Our target was thymidylate kinase from bacteria, the enzyme that phosphorylates dTMP on the way to making DNA. The site lay in its C-terminal half, where a helix sits beside short stretches of strand and loop.

The target sequence: MFITFEGIEGSGKTTQAKLLHEWLIDNGYEVILTREPGGTPAAEEIRKFILSDREEPFPEIAELMLYMAARSFHVQNLIKPALNSGTIVISDRFSDATLAYQGYGRGLSLKDISHLNSLATEGLKPDITFLIDVPVEIGMLRIEGREHDRIEKETLIFHEKVRKGYLQIASENPERIVVIDGTKRTEEIFEEIRKNIERRLKNGI

The starting binder, a nanobody: QVQLQESGGGLVQAGGSLRLSCAASGSLSSVNYTGWYRQAPGKQREFVAISHDGRSLYAGSVKGRFTISRDNAKNTVYLQMNSLEPEDTAVYYCNVGLNEVVYWGQGTQVTVSA

Modelled complex:
């Protein structure tokens, strides 16, 4: 089973991915928690490059291509091997994030991104995606008072486009993407996620 | 369903103060967040203030001048607006988030004269 978590910064997606990982371990499952960009040594180096500030302008196409390179490493060297061994994989962000951020946020072609995703993932798709949705202002409130990376420093308008992009992607994939209100208490959000995963495990995913 | 009604708008001279109230038809103790937004003529609605989990965030243009608060006993959200400027002229809307639904008030006009 391949599970992904999506949402803007400050949505609580990382907390929920960790809680689900711990719960699955406690219930006797083989499970790994990973993230994008990242999850392998090479993909983590690419992550550092993507998120760092620099004086040189960062071309949007270069940004897109680096996300895709990181994803290729991640899928080929971690996600697919783990899934083939019967391990549950939880990823904090995956291919939907590139549609949201580089597509809806940056204005890059959704068709081109979808094609590149197909190449980078080798056709791998999540069995289920949890979109933890919050207003941008709540996301900003939650990350207030820590250092921000280059993507987090983008304008409110950029992050609003990303959030709307995620909601559009969810509306187009209702069988795969579960939208969860990220403004609820952490425990309430986790109970919704846990119940959904328990149903899918009982149905023999 | 929550119904919201703003009041306390009006005409004020620059440097003056107003307190906006937003009365809710239901209990505010169960809402996930409360917020204030504003819309000037010919502009998009913009963020003013939000309160969530006992923390508050303000737009940079109002930080230090505006304060969001609420009174759960009265089911009312407030926006205290001090040191008002002509650029603060807008229709002010309150909102609340509850169970994946956002409820909006009808708005109250604030006009700040030079």
């Amino acid at each position: 089973m391949f599970i992904t978590f999506e949402g803007i910064e400050g949505s609580g997606k990382t907390t929920q991915a960790k809680l689900l990982h711990e719960w699955l371990i406690d219930n006797g499952y083989e499970v790994i928690l990973t993230r994008e960009p990242g999850g392998t040594p090479a993909a983590e180096e690419i992550r550092k490059f993507i998120l760092s500030d620099r004086e040189e302008p960062f071309p949007e196409i270069a940004e897109l291509m680096l996300y895709m390179a990181a994803r290729s490493f991640h899928v080929q060297n971690l996600i697919k091997p783990a899934l083939n061994s019967g391990t549950i994989v939880i990823s904090d962000r995956f291919s939907d994030a590139t549609l949201a951020y580089q597509g809806y946020g940056r204005g890059l072609s959704l068709k081109d991104i979808s094609h590149l995703n197909s190449l980078a993932t080798e056709g791998l798709k999540p069995d289920i995606t949890f979109l933890i949705d919050v207003p941008v202002e709540i996301g900003m409130l939650r990350i207030e008072g820590r250092e921000h990376d280059r993507i987090e420093k983008e304008t409110l308008i950029f992050h609003e486009k990303v959030r709307k992009g995620y909601l559009q992607i969810a509306s187009e994939n209702p069988e795969r993407i579960v939208v969860i209100d990220g403004t609820k208490r952490t425990e309430e959000i986790f109970e919704e996620i846990r119940k959904n995963i328990e149903r899918r495990l009982k149905n023999g995913i | 369903q929550v119904q919201l009604q703003e009041s306390g708008g009006g005409l004020v001279q620059a440097g003056g103060s107003l307190r906006l109230s937003c009365a809710a038809s239901g209990s505010l103790s169960s809402v996930n967040y409360t917020g204030w937004y504003r819309q000037a003529p010919g502009k998009q609605r913009e963020f003013v203030a939000i309160s969530h989990d006992g923390r508050s965030l303000y737009a940079g243009s109002v930080k230090g001048r505006f304060t969001i608060s609420r009174d759960n006993a009265k089911n009312t959200v407030y926006l205290q607006m001090n040191s008002l400027e002509p650029e603060d002229t807008a229709v002010y809307y309150c909102n609340v988030g509850l169970n994946e639904v956002v409820y909006w008030g009808q708005g109250t006009q604030v006009t700040v004269s030079a």

All structures here were computed, and every verdict on binding is a prediction from a modeled interface rather than a measurement. Numbering runs sequentially along each chain, with no antibody scheme.

At the start, the nanobody's CDR2 and framework faced the target's helix around E137 to E144, while CDR1 and CDR3 reached toward its D181 and T183. Each mutant was built on the best design so far, the current lead, and compared with it.

Once S56N+L57A was in the sequence, predicted affinity was lower. In CDR2, S56 had only grazed the target's L141 and E144, whereas L57 had rested against E137, M140 and L141. The mutant could not be placed reliably on the target. Alanine may have given up useful hydrophobic surface, though the two changes were not separated.

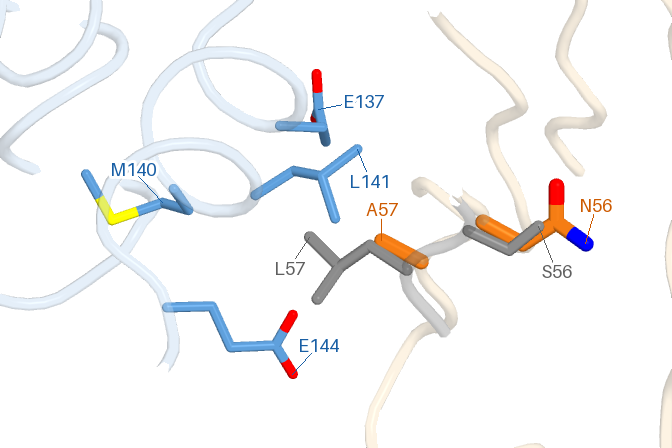
S56N+L57A is shown near the target's E137, M140, L141 and E144, with old side chains in gray, new ones in orange and target residues in blue. Dashes in these pictures mark polar contacts in a single prediction; a bond that most other predictions lack is treated as absent in the text.

For the S56T+E100S mutant, binding to the target probably improved. T56 just brushed the target's L141. In CDR3, E100 had held D181 through a backbone hydrogen bond, but its negative charge sat near the target's E192. Serine kept the bond without that charge. Relief of repulsion was a plausible explanation, although threonine may have contributed. Both changes went into the current lead.

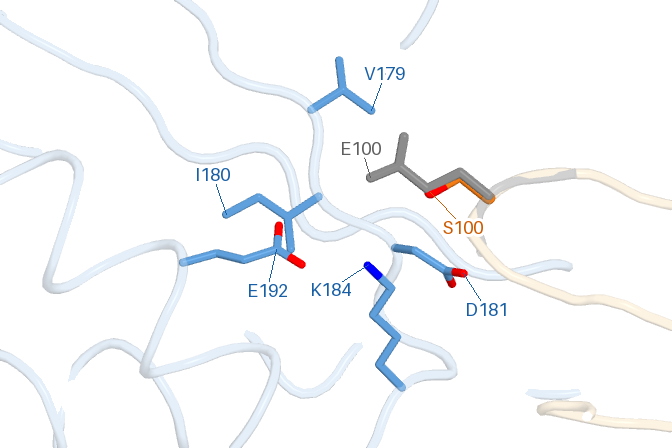
E100S is shown with the target's V179, I180, D181, K184 and E192.

With R55P+L57A in place, the target was predicted to be engaged far worse than by the current lead. R55, in CDR2, had lain along the target's L141 and hydrogen-bonded to its backbone, and L57 had touched E137 and L141. No dependable complex emerged. Proline cannot donate a hydrogen bond and constrains a loop, so it may have compounded the shortening at 57.

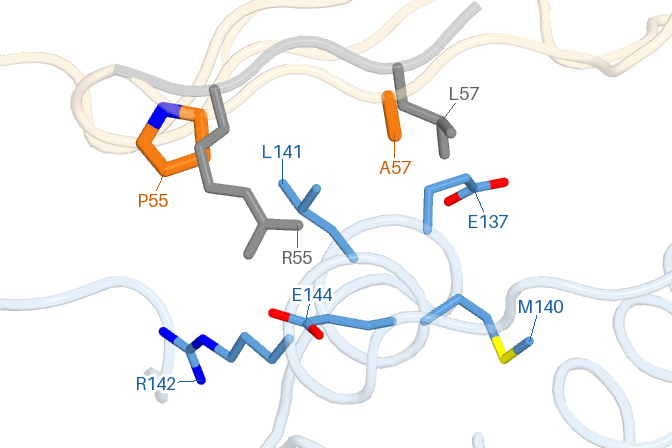
R55P+L57A appears beside the target's E137, M140, L141, R142 and E144.

Once N32T was introduced, computed affinity was about the same. In CDR1, asparagine had touched and hydrogen-bonded to the target's T183. Threonine, also small and polar, did likewise and reached K184 too. The extra contact brought no clear benefit, and the current lead kept N32.

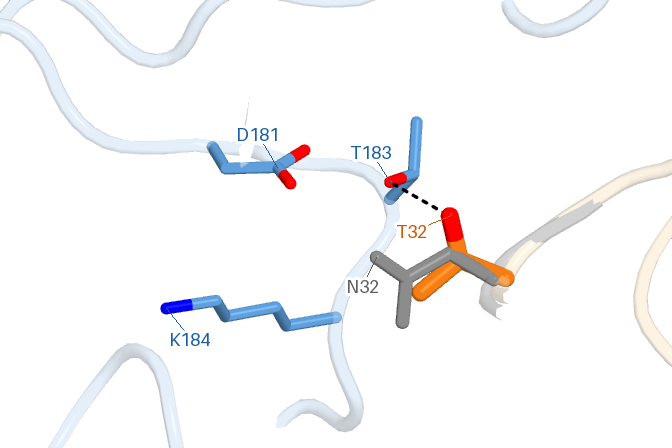
N32T is drawn with the target's D181, T183 and K184.

For R55E+S100I, binding probably deteriorated sharply. The original residues had hydrogen-bonded to the target's L141 and D181, respectively, and the mutant found no convincing position. Glutamate would bring negative charge toward the target's E144, a possible source of repulsion, but isoleucine's share of the loss was unknown.

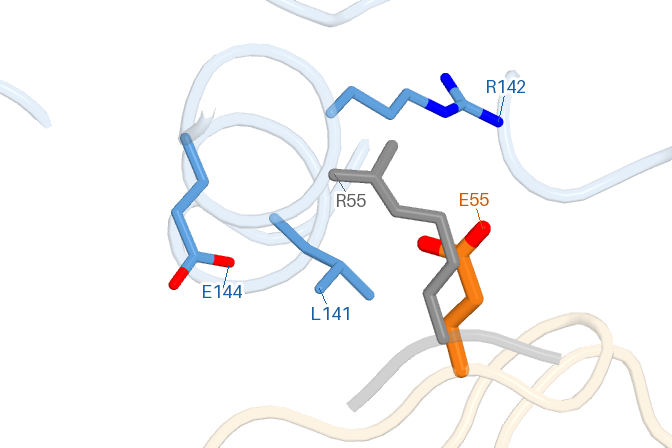
R55E is shown near the target's L141, R142 and E144.

With Y33L+R55G in place, the modeled interaction was much weaker than the current lead's. Y33, in CDR1, had nestled against the target's P135, I138 and T183, while R55 had held L141. The mutant's placement was uncertain. Losing a broad ring and an entire arginine side chain together probably removed support from both loops.

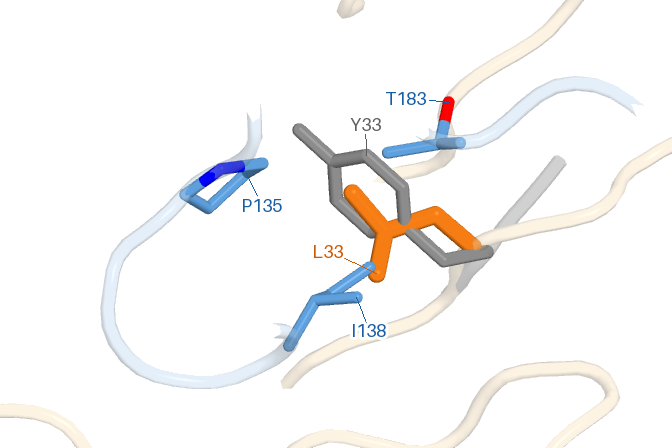
Y33L, laid onto the earlier design's pose, is shown with the target's P135, I138 and T183.

Once N32Y was in the sequence, expected affinity fell. Tyrosine touched the target's D181, T183 and K184, but lacked asparagine's hydrogen bond to T183. The binder's H52, in CDR2, also traded its hydrogen bond to R142 for one to the T183 backbone, and no longer packed against T183. The ring seemed to widen contact at the expense of the polar network around it.

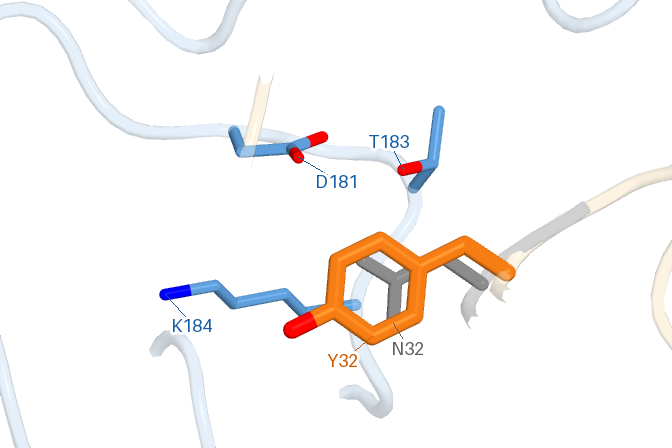
N32Y is drawn beside the target's D181, T183 and K184.

For the S100R mutant, binding probably strengthened. Arginine preserved serine's backbone hydrogen bond and contact with the target's D181, and its longer chain also lay against V179. A positive charge plausibly suited this acidic neighborhood as well. This mutant became the current lead, carrying T56 and R100.

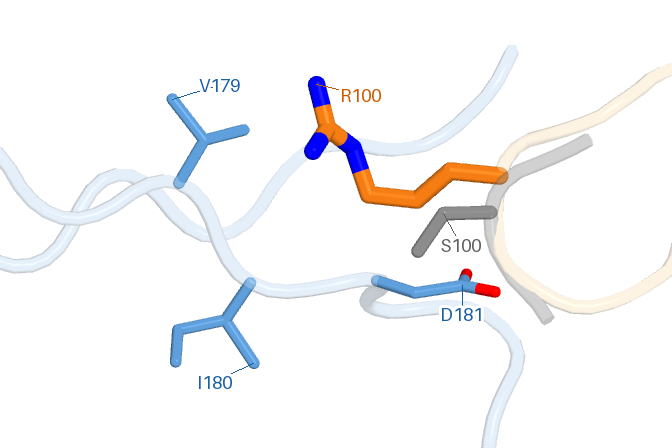
S100R is shown with the target's V179, I180 and D181.

With L57M+N99Y in place, predicted engagement fell far below that of the current lead. L57 had covered the target's M140 and L141, and N99, in CDR3, had made only glancing contact with D181 and K184. No trustworthy arrangement was found. Methionine kept the hydrophobic character while tyrosine added considerable bulk, but either could have been responsible.

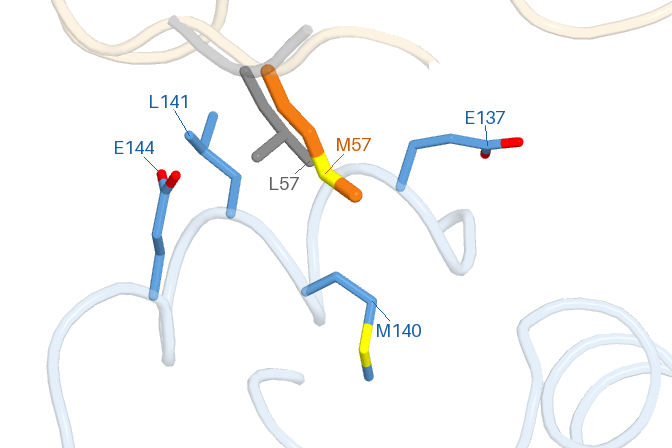
L57M appears with the target's E137, M140, L141 and E144.

Once N99L was introduced alone, predicted affinity was far lower, and the binder had no reliable placement. Asparagine's faint contact with the target's D181 and K184 hardly explained so large a loss. Perhaps a small polar side chain suited those charged neighbors, or helped to shape CDR3.

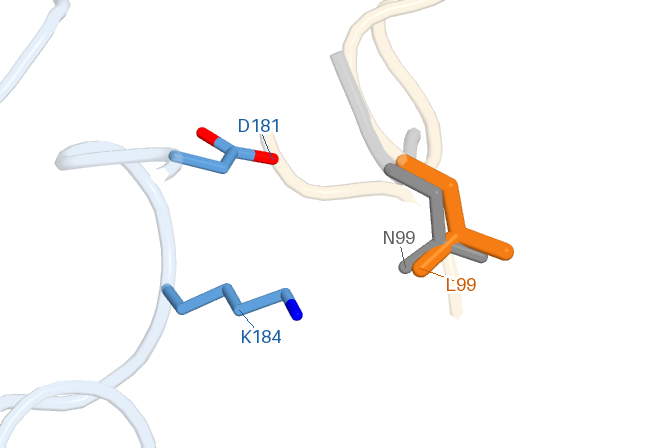
N99L is shown near the target's D181 and K184.

For I50M, binding probably worsened greatly. In CDR2, isoleucine had sat against the target's E137 and I138, and methionine touched the very same residues, so the contacts did not explain the result. A compact, branched side chain may simply have fitted better than a long, flexible one.

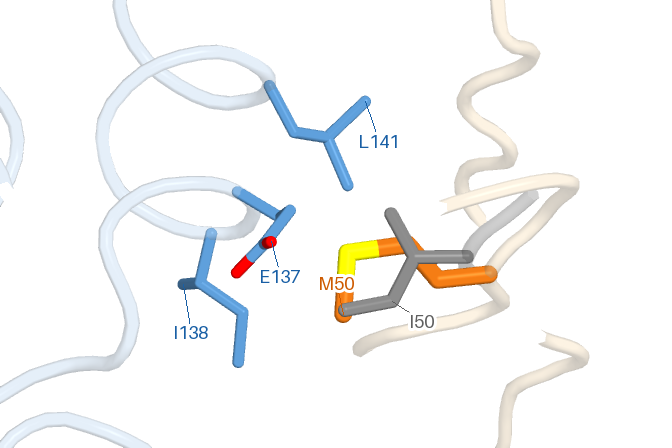
I50M is drawn with the target's E137, I138 and L141.

With Y33D in place, the target was expected to be held far less well than by the current lead. The binder adopted a different pose, in which aspartate touched the target's I138 and formed a salt bridge with R142, but tyrosine's contacts with P135 and T183 were gone. The ion pair apparently could not replace the ring's coverage of a largely nonpolar patch.

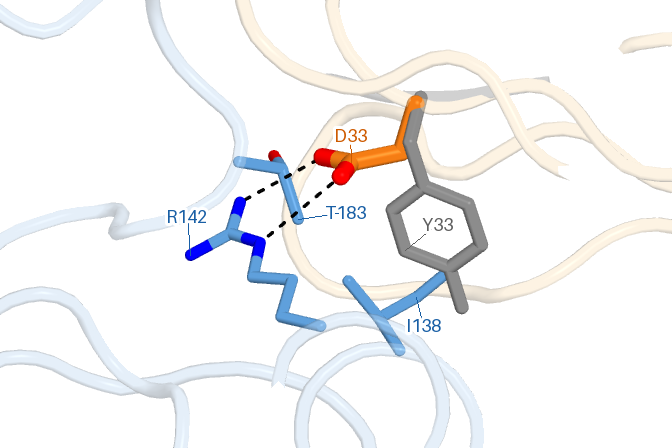
Y33D, with the old binder laid onto the new pose, is shown beside the target's I138, R142 and T183.

Once N32T was added again, now alongside R100, computed affinity was higher. Threonine gave up a hydrogen bond that asparagine made to the target's D181 in this background, kept the one to T183 and added contact with K184. In the resulting model, R100 also formed a salt bridge with the target's D133. A change that had been neutral thus helped, perhaps because positions 32 and 100 shared the surface around D181. T32 joined the current lead.

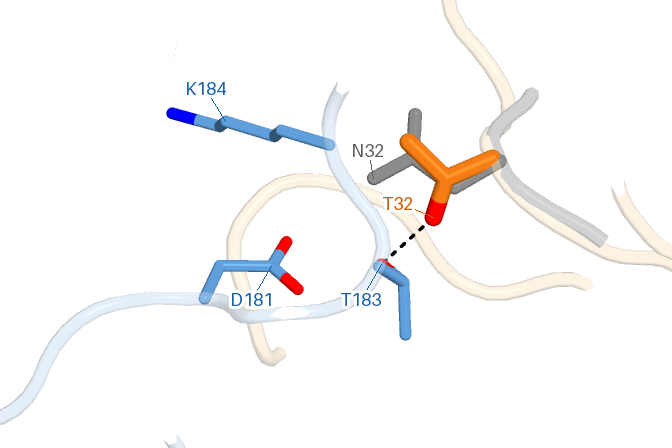
N32T is shown with the target's D181, T183 and K184.

For Y33F+R100Y, binding probably deteriorated severely, and the complex could not be modeled with confidence. Phenylalanine retained the ring that had covered the target's P135, I138 and T183, dropping only the hydroxyl. Tyrosine at 100 removed the charge that had paired with D133. That looked the bigger chemical loss, but the blame could not be divided.

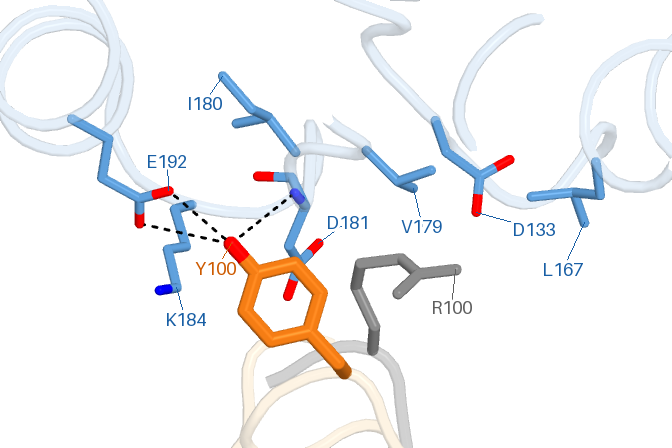
R100Y appears among the target's D133, V179, D181, K184 and E192.

With Y33I in place, modeled engagement was much poorer than the current lead's, and no credible pose emerged. Isoleucine is hydrophobic, but probably could not span the target's P135, I138 and T183 as tyrosine had. Together with the aspartate result, this suggested that the ring's size and shape mattered.

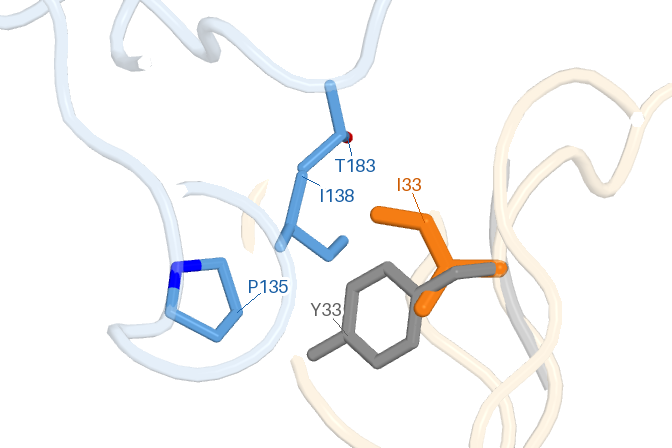
Y33I, laid onto the earlier design's pose, is drawn with the target's P135, I138 and T183.

Once R55M+R100W was in the sequence, expected affinity dropped steeply. In the current lead, R55 formed a salt bridge with the target's E144 besides holding L141, and R100 paired with D133. The mutant had no well-defined position. Both replacements offered nonpolar surface but no charge, so the lost ion pairs were a likely cause, though neither change was tested alone.

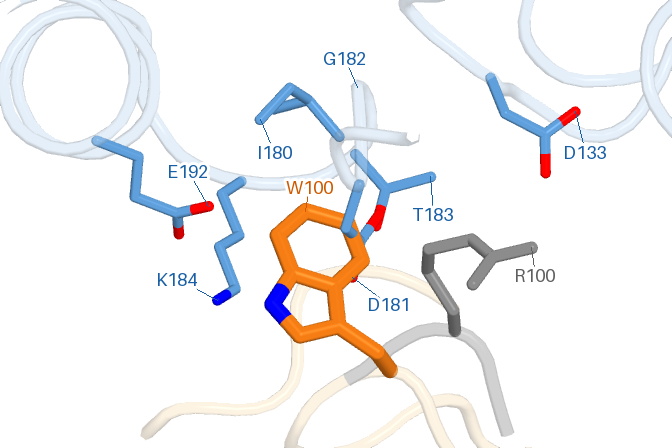
R100W, laid onto the earlier design's pose, is shown near the target's D133, D181, K184 and E192.

For I50W, binding probably suffered badly. The pose shifted, and tryptophan met the target's L141 and R142 instead of E137 and I138. The binder's Y33 lost P135, its framework F47 lost E137, and T32 moved its hydrogen bond to the T183 backbone. New contacts from N99 to T183 and from R100 to D133 did not compensate. The ring appeared too large for isoleucine's place.

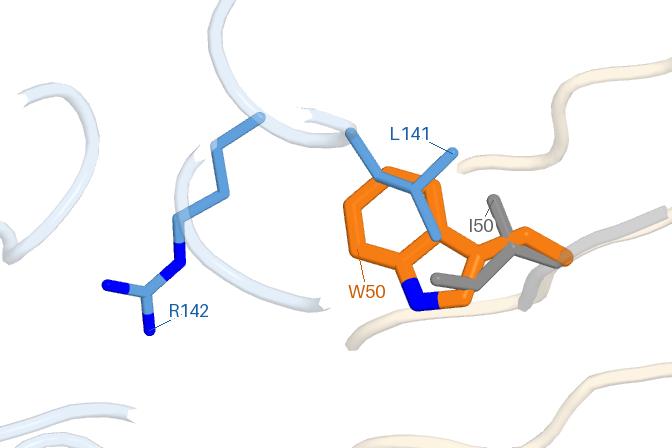
I50W, with the old binder laid onto the new pose, is shown beside the target's L141 and R142.

With L57Y+R100Q in place, the target was predicted to be bound far more weakly than by the current lead. L57 had rested on the target's M140 and L141, and R100 had reached D133, V179 and D181. The mutant's location remained doubtful. Tyrosine may have crowded the helix, and neutral glutamine could not form the salt bridge, but their effects were not separated.

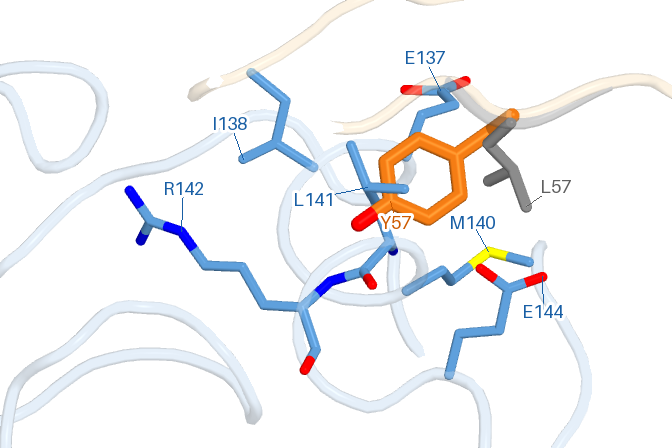
L57Y, laid onto the earlier design's pose, is drawn with the target's E137, M140, L141 and E144.

That left N32T+S56T+E100R, relative to the start, as the best design. It was predicted to bind far better than the original nanobody, with moderate confidence in its modeled interface.

Its sequence: QVQLQESGGGLVQAGGSLRLSCAASGSLSSVTYTGWYRQAPGKQREFVAISHDGRTLYAGSVKGRFTISRDNAKNTVYLQMNSLEPEDTAVYYCNVGLNRVVYWGQGTQVTVSA

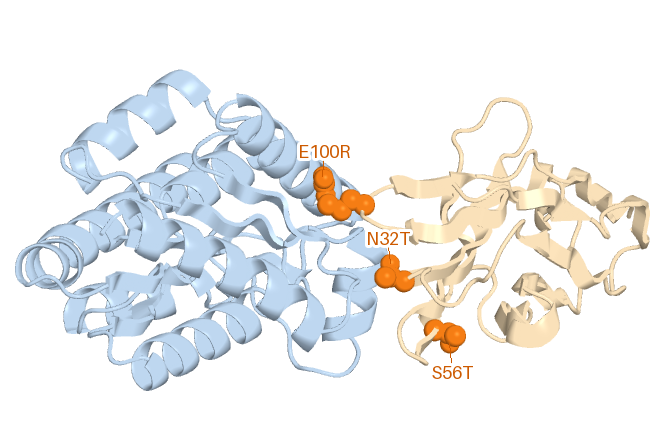
The whole final complex is shown with the target in pale blue, the binder in pale orange and side chains that differ from the start as orange spheres.

So what did this target want? At its helix, the predictions favored close-fitting side chains from the binder: tyrosine at 33 across P135, I138 and T183, and isoleucine at 50 against E137 and I138. Leucine at 57 covered M140 and L141, and arginine at 55 held L141 and E144, although those two were only ever changed together with other residues. The binder's Y37, F47 and H52, never varied, supplied further contacts with E137, I138 and R142, while threonine at 56 lay at the margin.

Around the target's strand and loop, the predictions favored arginine at binder position 100, pairing with D133, lying along V179 and keeping a backbone hydrogen bond to D181. Beside it, they favored small polar residues: threonine at 32 bonding to T183, and asparagine at 99 bonding to K184. They argued against nonaromatic replacements at 33, longer or bulkier ones at 50, a large ring at 32, hydrophobic bulk at 99 and, more tentatively, negative charge at 55 or 100, where the target was already acidic.